The target was a DUF2383 domain-containing protein from Bacillota.

Target sequence: MNEDTRLLLKECDAGTKMAVDTIDQVLPSIHSSDFKNGLKKYRDAHVSFGDKLHALLSDGDEAAGDIGIMAKASARLMTGFRLMLDDSDKKIASMLTDGCNMGIKSIEKYLNQYTKASKEARKTAENIVRLEENMMEDLRPYL

Starting nanobody, numbered sequentially along the chain: QVQLQESGGGLVQPGGSLRLSCAASGTDLSLARNGWYRQAPGKERELVASISIAGIIKYAESVEGRFTISRDNVKNTLYLQMNSLKPEDTAMYYCRDYITRSWGQGTQVTVSS

Backbone model:
Amino acid sequence: MNEDTRLLLKECDAGTKMAVDTIDQVLPSIHSSDFKNGLKKYRDAHVSFGDKLHALLSDGDEAAGDIGIMAKASARLMTGFRLMLDDSDKKIASMLTDGCNMGIKSIEKYLNQYTKASKEARKTAENIVRLEENMMEDLRPYL
Amino acid sequence: QVQLQESGGGLVQPGGSLRLSCAASGTDLSLARNGWYRQAPGKERELVASISIAGIIKYAESVEGRFTISRDNVKNTLYLQMNSLKPEDTAMYYCRDYITRSWGQGTQVTVSS
């Protein structure tokens, strides 16, 4: 596995783990059952992509340091959500939409930076971009 | 490997009904947006219906009220129920998984008297 492939996969893996953590933190605060149920499905999709990313990475090397950094960033975002206890499926949908945009921007930046990443790694990253685009579309009714 | 296999097409008279199936392997349809597209001879492939990961459904205006998309998560199969078929519905119908951008091979629907 070349270095660009490894770095692209590690960044995507950290991103999907952050997405799962973010979703888990906001789920208890969501009032609409349809919104909550739909978001659980997006959580499962991110877990599934995380599993694929882990399978593409070599065992044992890739997860520990990166997870720690992304876990800290995710914790700060989640603290903001918890402090906004006032209701609002609308506010949660808005913040999740912003997160999707940030995720897309980050992955496209990595695709431009890691130009020698394997076809499979690049295709997986592009599929995650599609997941985030689909999530934004499903969030629109709640904005 | 993701594989999508459409079935259920055929020749039918105007006003008739068909049910298309798309059996998936190598992917979990419940964890992806899926859709049906169609392509008539000499025309561009167009969206017929889609169902999101969250279960949000969209239809093309030309088929709304007549077609119903559904997904069976146990069978990992996408369906398109087509009622009140018209000659303009004649096309090759394709199943698509939006996340992996995979296509099936297509199934022909012909509406003719």
């Amino acid at each position: 596995m070349n270095e660009d492939t490894r770095l692209l996969l590690k960044e995507c893996d950290a991103g999907t783990k952050m997405a799962v953590d973010t979703i888990d933190q906001v789920l208890p605060s969501i009032h609409s059952s349809d919104f909550k149920n739909g978001l659980k499905k997006y959580r499962d999709a991110h877990v599934s992509f995380g599993d694929k990313l882990h399978a593409l990475l070599s065992d044992g090397d890739e997860a520990a340091g990166d997870i720690g950094i992304m876990a800290k960033a995710s914790a700060r975002l989640m603290t903001g959500f918890r402090l906004m206890l006032d209701d609002s499926d609308k506010k949660i949908a808005s913040m999740l939409t912003d997160g999707c945009n940030m995720g897309i921007k980050s992955i496209e930046k990595y695709l431009n930076q890691y130009t020698k990443a394997s076809k499979e790694a690049r295709k997986t990253a592009e599929n995650i971009v599609r997941l985030e685009e689909n999530m934004m579309e499903d969030l629109r009714p709640y904005l | 490997q993701v594989q999508l296999q459409e079935s259920g097409g055929g020749l039918v008279q105007p006003g008739g009904s068909l049910r298309l199936s798309c059996a998936a392997s190598g992917t979990d349809l419940s964890l992806a947006r899926n859709g049906w597209y169609r392509q008539a001879p000499g025309k561009e492939r167009e969206l017929v219906a889609s169902i999101s990961i969250a279960g949000i459904i969209k239809y093309a205006e030309s088929v709304e009220g007549r077609f119903t998309i559904s997904r069976d998560n146990v069978k990992n199969t996408l369906y398109l129920q087509m009622n009140s078929l018209k000659p303009e519905d004649t096309a090759m119908y394709y199943c698509r998984d939006y996340i992996t951008r995979s296509w099936g091979q297509g199934t022909q629907v012909t509406v003719s008297s």

Every structure and every effect on binding described here was predicted by computation, and none was measured.

The first design, I99A/T100I, ranked worse than the starting nanobody, which served as the initial template. It shortened one hydrophobic side chain in CDR3 and made its polar neighbour hydrophobic. Neither molecule had a reliable placement on the target, so contacts could not explain the loss.

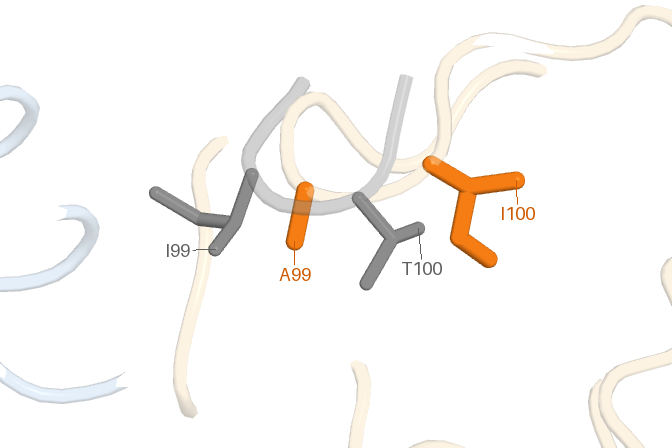
I99A/T100I with the earlier binder overlaid on the new model, old side chains gray and new ones orange; target residues, blue in other close-ups, are too distant to appear. In every panel, a dashed line is a polar contact in that particular model; the text follows the consensus of the predictions, so the two can differ.

Y98F/I99P/T100L came out behind the template in the prediction. The substitutions removed two hydroxyl groups from CDR3 and added a proline, which restricts the backbone. The binding mode remained uncertain, and no single change could be blamed.

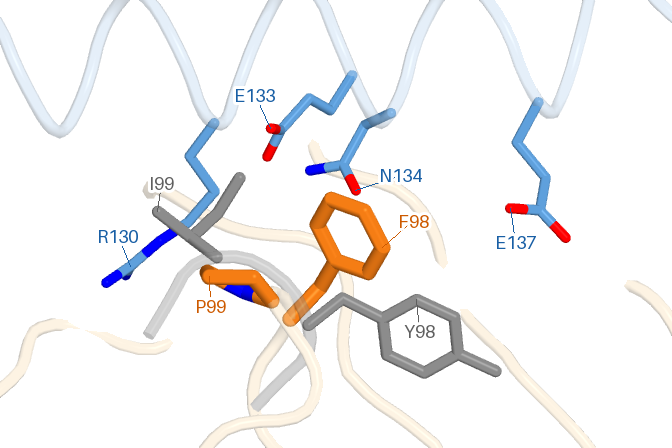
Y98F and I99P near target Arg130, Glu133, Asn134 and Glu137, with the earlier binder overlaid on the new model.

With L31N/I53L, the ranking was about level with the template. CDR1 traded a hydrophobic side chain for an amide, while CDR2 received a differently branched isomer. No dependable interface emerged, and the pair was not kept.

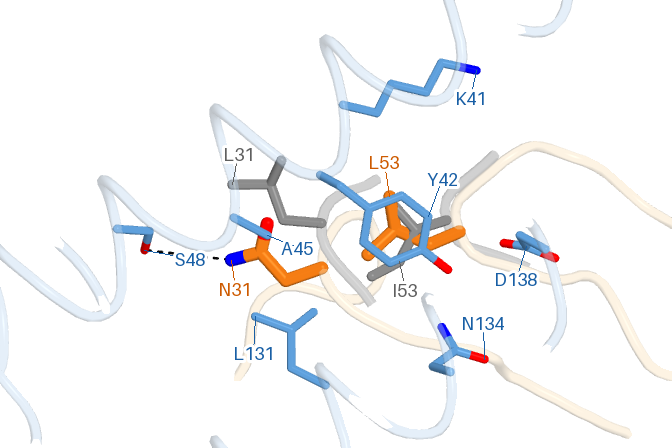
L31N and I53L among target Lys41, Tyr42, Ala45, Ser48, Leu131, Asn134 and Asp138.

S52N/Y98H/T100H underperformed in silico. An amide in CDR2 and two imidazoles in CDR3 offered different ways to form hydrogen bonds, but the nanobody still found no well-defined position on the target.

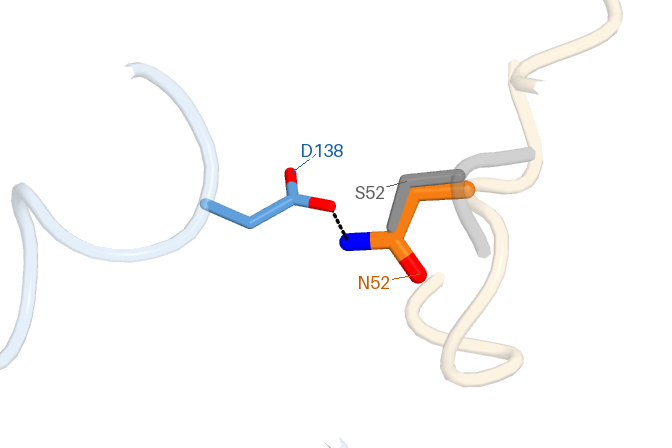
S52N beside target Asp138.

R33N/I53D gave a predicted loss. It took a positive charge from CDR1 and replaced a hydrophobic CDR2 residue with an acid. The complex was too uncertain, before and after, to tie that shift in charge to any contact.

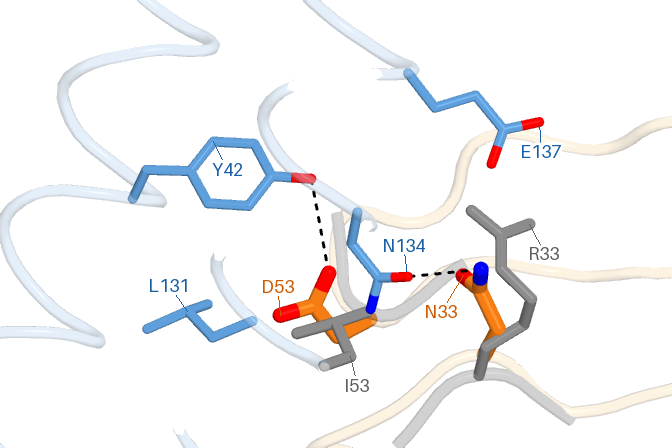
R33N/I53D near target Tyr42, Leu131, Asn134 and Glu137, with the earlier binder superimposed on the new model.

I53H/K58Q/I99V was predicted to bind more weakly than the template. It made binder position 53 more polar, neutralized position 58 and shortened position 99. Again there were no trustworthy contacts to interpret, and the starting sequence remained the template.

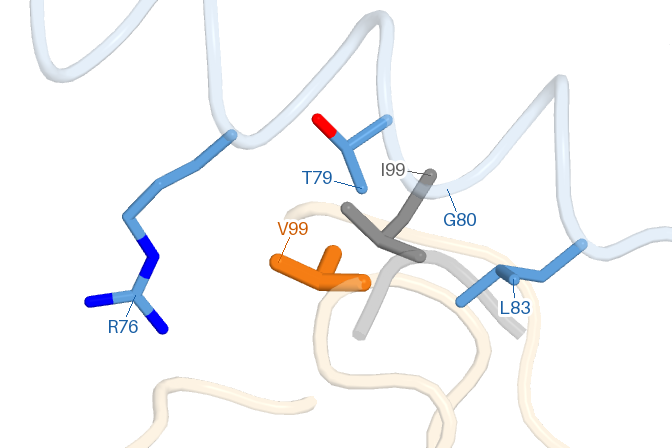
I99V near target Arg76, Thr79, Gly80 and Leu83, with the earlier binder superimposed on the new model.

L31F/R101L ranked far better and became the template. The nanobody now had a defined site on the target's helices. Its Phe31 lay against target Asp44, Ala45 and Ser48, where short side chains plausibly left room for a broad ring. Its Leu101 rested on target Arg130, whose positive charge might have repelled the former Arg101. Both explanations were inferences, and because the substitutions arrived together, neither could take the credit alone.

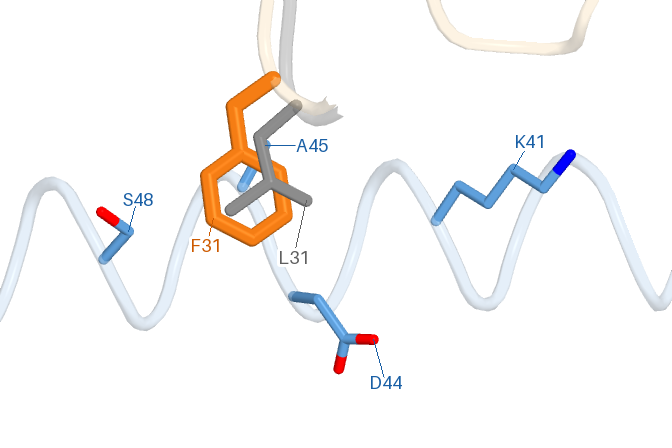
L31F with target Lys41, Asp44, Ala45 and Ser48.

A54G/I56F fell far behind this template in the prediction. Binder Ala54 and Ile56 had both leaned on target Asp138, with Ala54 also making a backbone hydrogen bond to it. After the substitutions, the nanobody could no longer be placed reliably. Glycine may have loosened the CDR2 turn, or phenylalanine may have been too bulky beside the aspartate.

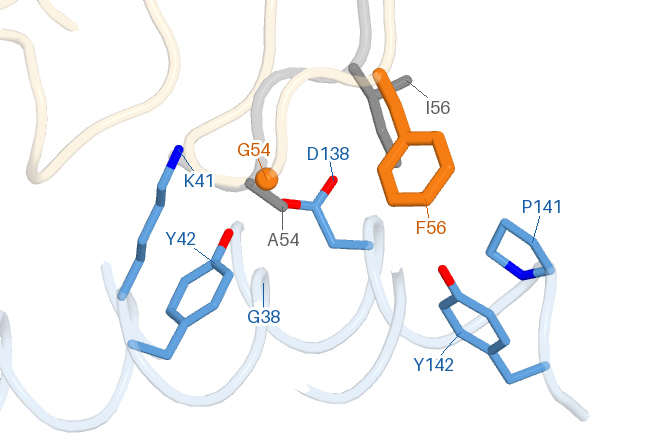
A54G/I56F with target Gly38, Lys41, Tyr42, Asp138, Pro141 and Tyr142.

Y98E produced a predicted gain and was carried forward. Binder Tyr98 had only grazed target Arg130 and Asn134, and Glu98 made similarly faint contact with Arg130 alone. Direct packing therefore did not explain the gain. A negative charge may have suited the neighbourhood of that arginine, although no salt bridge was seen.

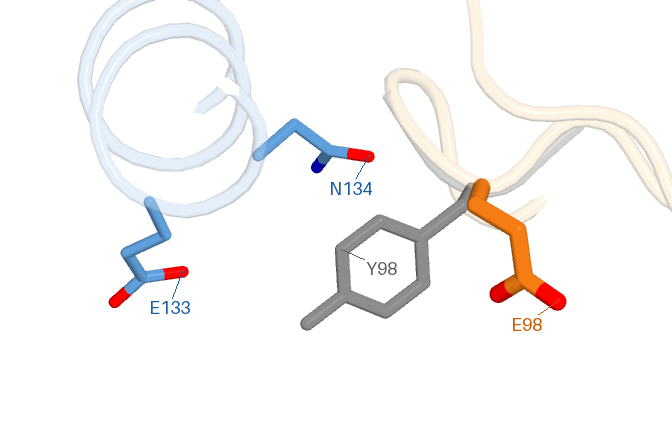
Y98E near target Glu133 and Asn134.

I53V/E98G ranked worse than the Glu98 template. Binder Val53 kept the isoleucine's contacts with target Lys41 and Tyr42, and Gly98 only brushed target Arg130 and Asn134. Elsewhere, binder Ile56 lost its contact with target Asp138. That loss or the missing charge at position 98 could have contributed, but the two substitutions were not separated.

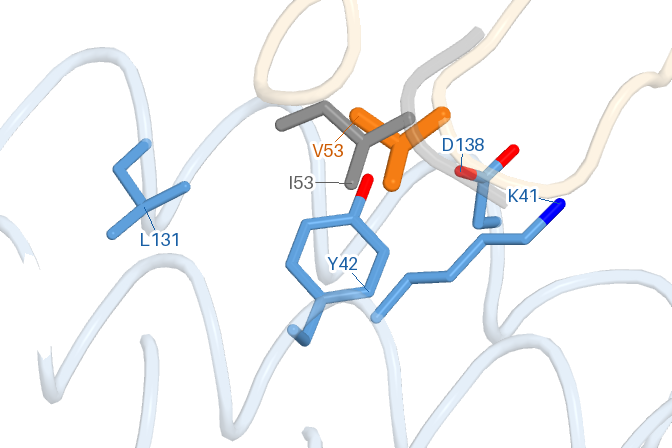
I53V with target Lys41, Tyr42, Leu131 and Asp138.

S52A/I53S/I99V brought a large predicted loss. In the template, Ser52 had hydrogen-bonded to target Asp138, Ile53 had covered target Lys41 and Tyr42, and Ile99 had nestled among target Phe49, Asn127, Arg130 and Leu131. The design removed the hydroxyl at position 52 and shrank both hydrophobic side chains, and its placement became uncertain. Disturbing any of those contacts might have been responsible.

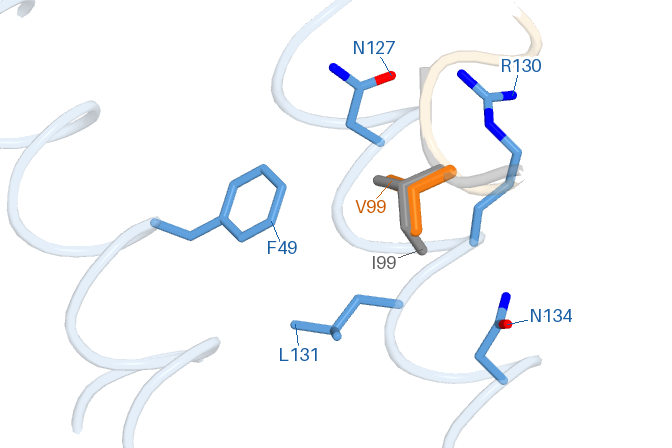
I99V overlaid on the earlier design's pose, among target Phe49, Asn127, Arg130, Leu131 and Asn134.

I99F, made alone, underperformed the template by a wide margin in silico. Besides filling the patch around target Phe49 and Leu131, binder Ile99 had made a backbone hydrogen bond to target Arg130. With phenylalanine, no credible binding mode remained. Since both residues are hydrophobic, the site seemed to select for size and shape, with the rigid ring probably unable to fit where the branched chain had.

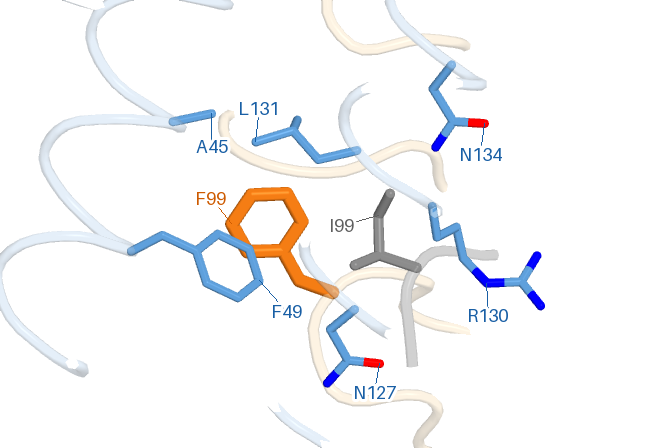
I99F with target Ala45, Phe49, Asn127, Arg130, Leu131 and Asn134.

A32S/R33K/I53V came out ahead in the prediction and was adopted as the template. Binder position 32 had no stable target contact in either form, and Val53 stayed against target Lys41 and Tyr42. Binder Arg33 had formed salt bridges with target Glu137 and Asp138 and had both touched and hydrogen-bonded to target Asn134. Lys33 kept only the Glu137 bridge and the packing against Asn134. The backbone hydrogen bond from binder Ala54 to target Asp138 also disappeared.

The design thus improved while shedding polar interactions, which the contacts did not explain. I53V had now appeared in both a losing and a winning combination, so its own effect remained unknown.

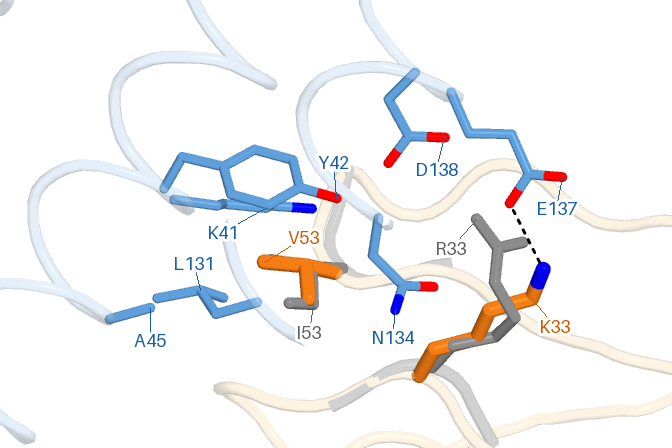
R33K and I53V with target Lys41, Tyr42, Asn134, Glu137 and Asp138 among the surrounding residues.

G55W was predicted to bind more weakly than the updated template. Binder Gly55 had scarcely reached target Lys41, whereas Trp55 lay against it, and binder Ala54 gained a contact with target Tyr42. The added packing did not translate into a better design. One possible reason was that the CDR2 turn preferred a backbone shape that glycine adopts more easily.

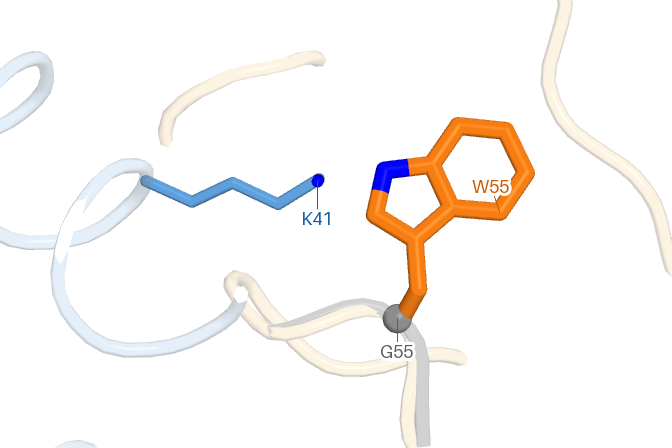
G55W beside target Lys41.

E98R/T100R/L101P ranked far worse. In the template, Glu98 had lightly touched target Arg130, Thr100 had skimmed target Lys123, Asn127 and Arg130, and Leu101 had rested on Arg130. The variant had no reliable placement. Two new arginines facing this basic patch could have been repelled, while proline removed the leucine side chain and may have distorted CDR3. Their separate costs could not be resolved.

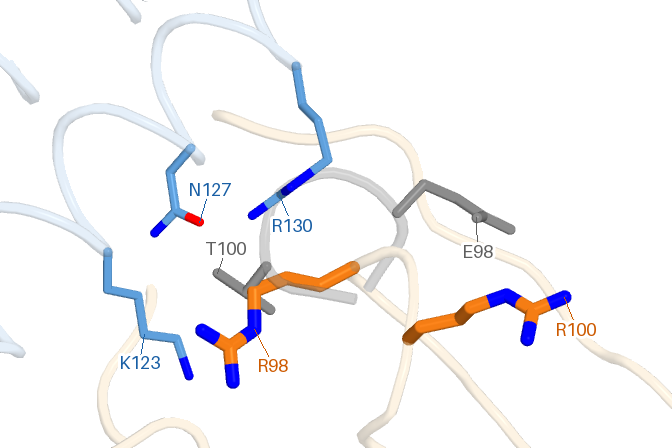
E98R and T100R overlaid on the earlier design's pose, near target Lys123, Asn127 and Arg130.

F31Y left the prediction essentially unchanged, and the template kept Phe31. Binder Tyr31 lay against the same target residues, Asp44, Ala45 and Ser48. This suggested that the shared aromatic ring supplied the contact and that the hydroxyl was tolerated without a clear benefit.

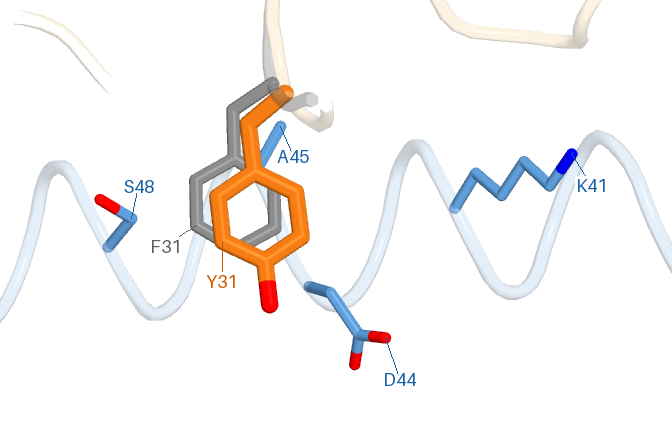
F31Y with target Lys41, Asp44, Ala45 and Ser48.

The best design overall carried L31F/A32S/R33K/I53V/Y98E/R101L. It ranked far better than the starting nanobody, and its interface was predicted with confidence.

Final sequence: QVQLQESGGGLVQPGGSLRLSCAASGTDLSFSKNGWYRQAPGKERELVASISVAGIIKYAESVEGRFTISRDNVKNTLYLQMNSLKPEDTAMYYCRDEITLSWGQGTQVTVSS

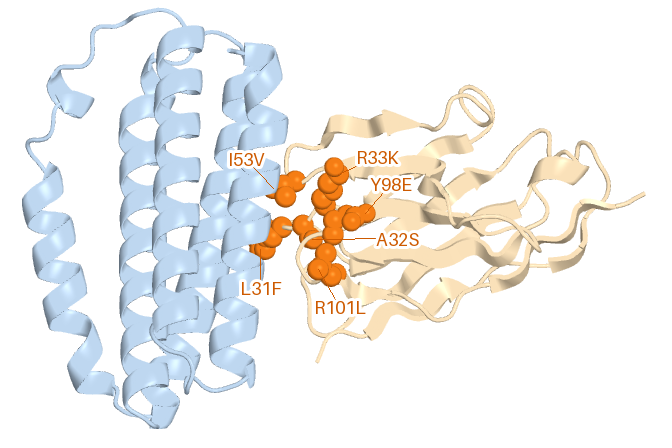
The whole final complex, with the target pale blue, the binder pale orange and the side chains that differ from the start as orange spheres.

Against this target, the predictions favored a binder that laid well-fitted hydrophobic side chains on the helices. The clearest preference was for isoleucine at binder position 99, which in the final design contacted target Phe49, Asn127, Arg130, Leu131 and Asn134 and hydrogen-bonded through its backbone to Arg130. Position 31 suited an aromatic ring, either phenylalanine or tyrosine, over target Asp44, Ala45 and Ser48. Position 53 accommodated valine or isoleucine against target Lys41 and Tyr42, and position 101 carried leucine against target Arg130.

Around those contacts, the favored designs complemented the target's charges. Binder Lys33 paired with target Glu137, and binder Ser52 hydrogen-bonded to target Asp138. The binder's Ala54 and Ile56 flanked that aspartate, with Ala54 also meeting target Gly38. Near target Arg130, glutamate was preferred to tyrosine at binder position 98 despite making little direct contact.

The predictions argued against phenylalanine at binder position 99 and tryptophan in place of Gly55, each tested alone. Combined substitutions gave less specific warnings against arginines at 98 and 100 with proline at 101, glycine at 54 with phenylalanine at 56, and trimming positions 52, 53 and 99 together. Overall, the predictions appeared to favor matching shape and charge over simply adding contacts.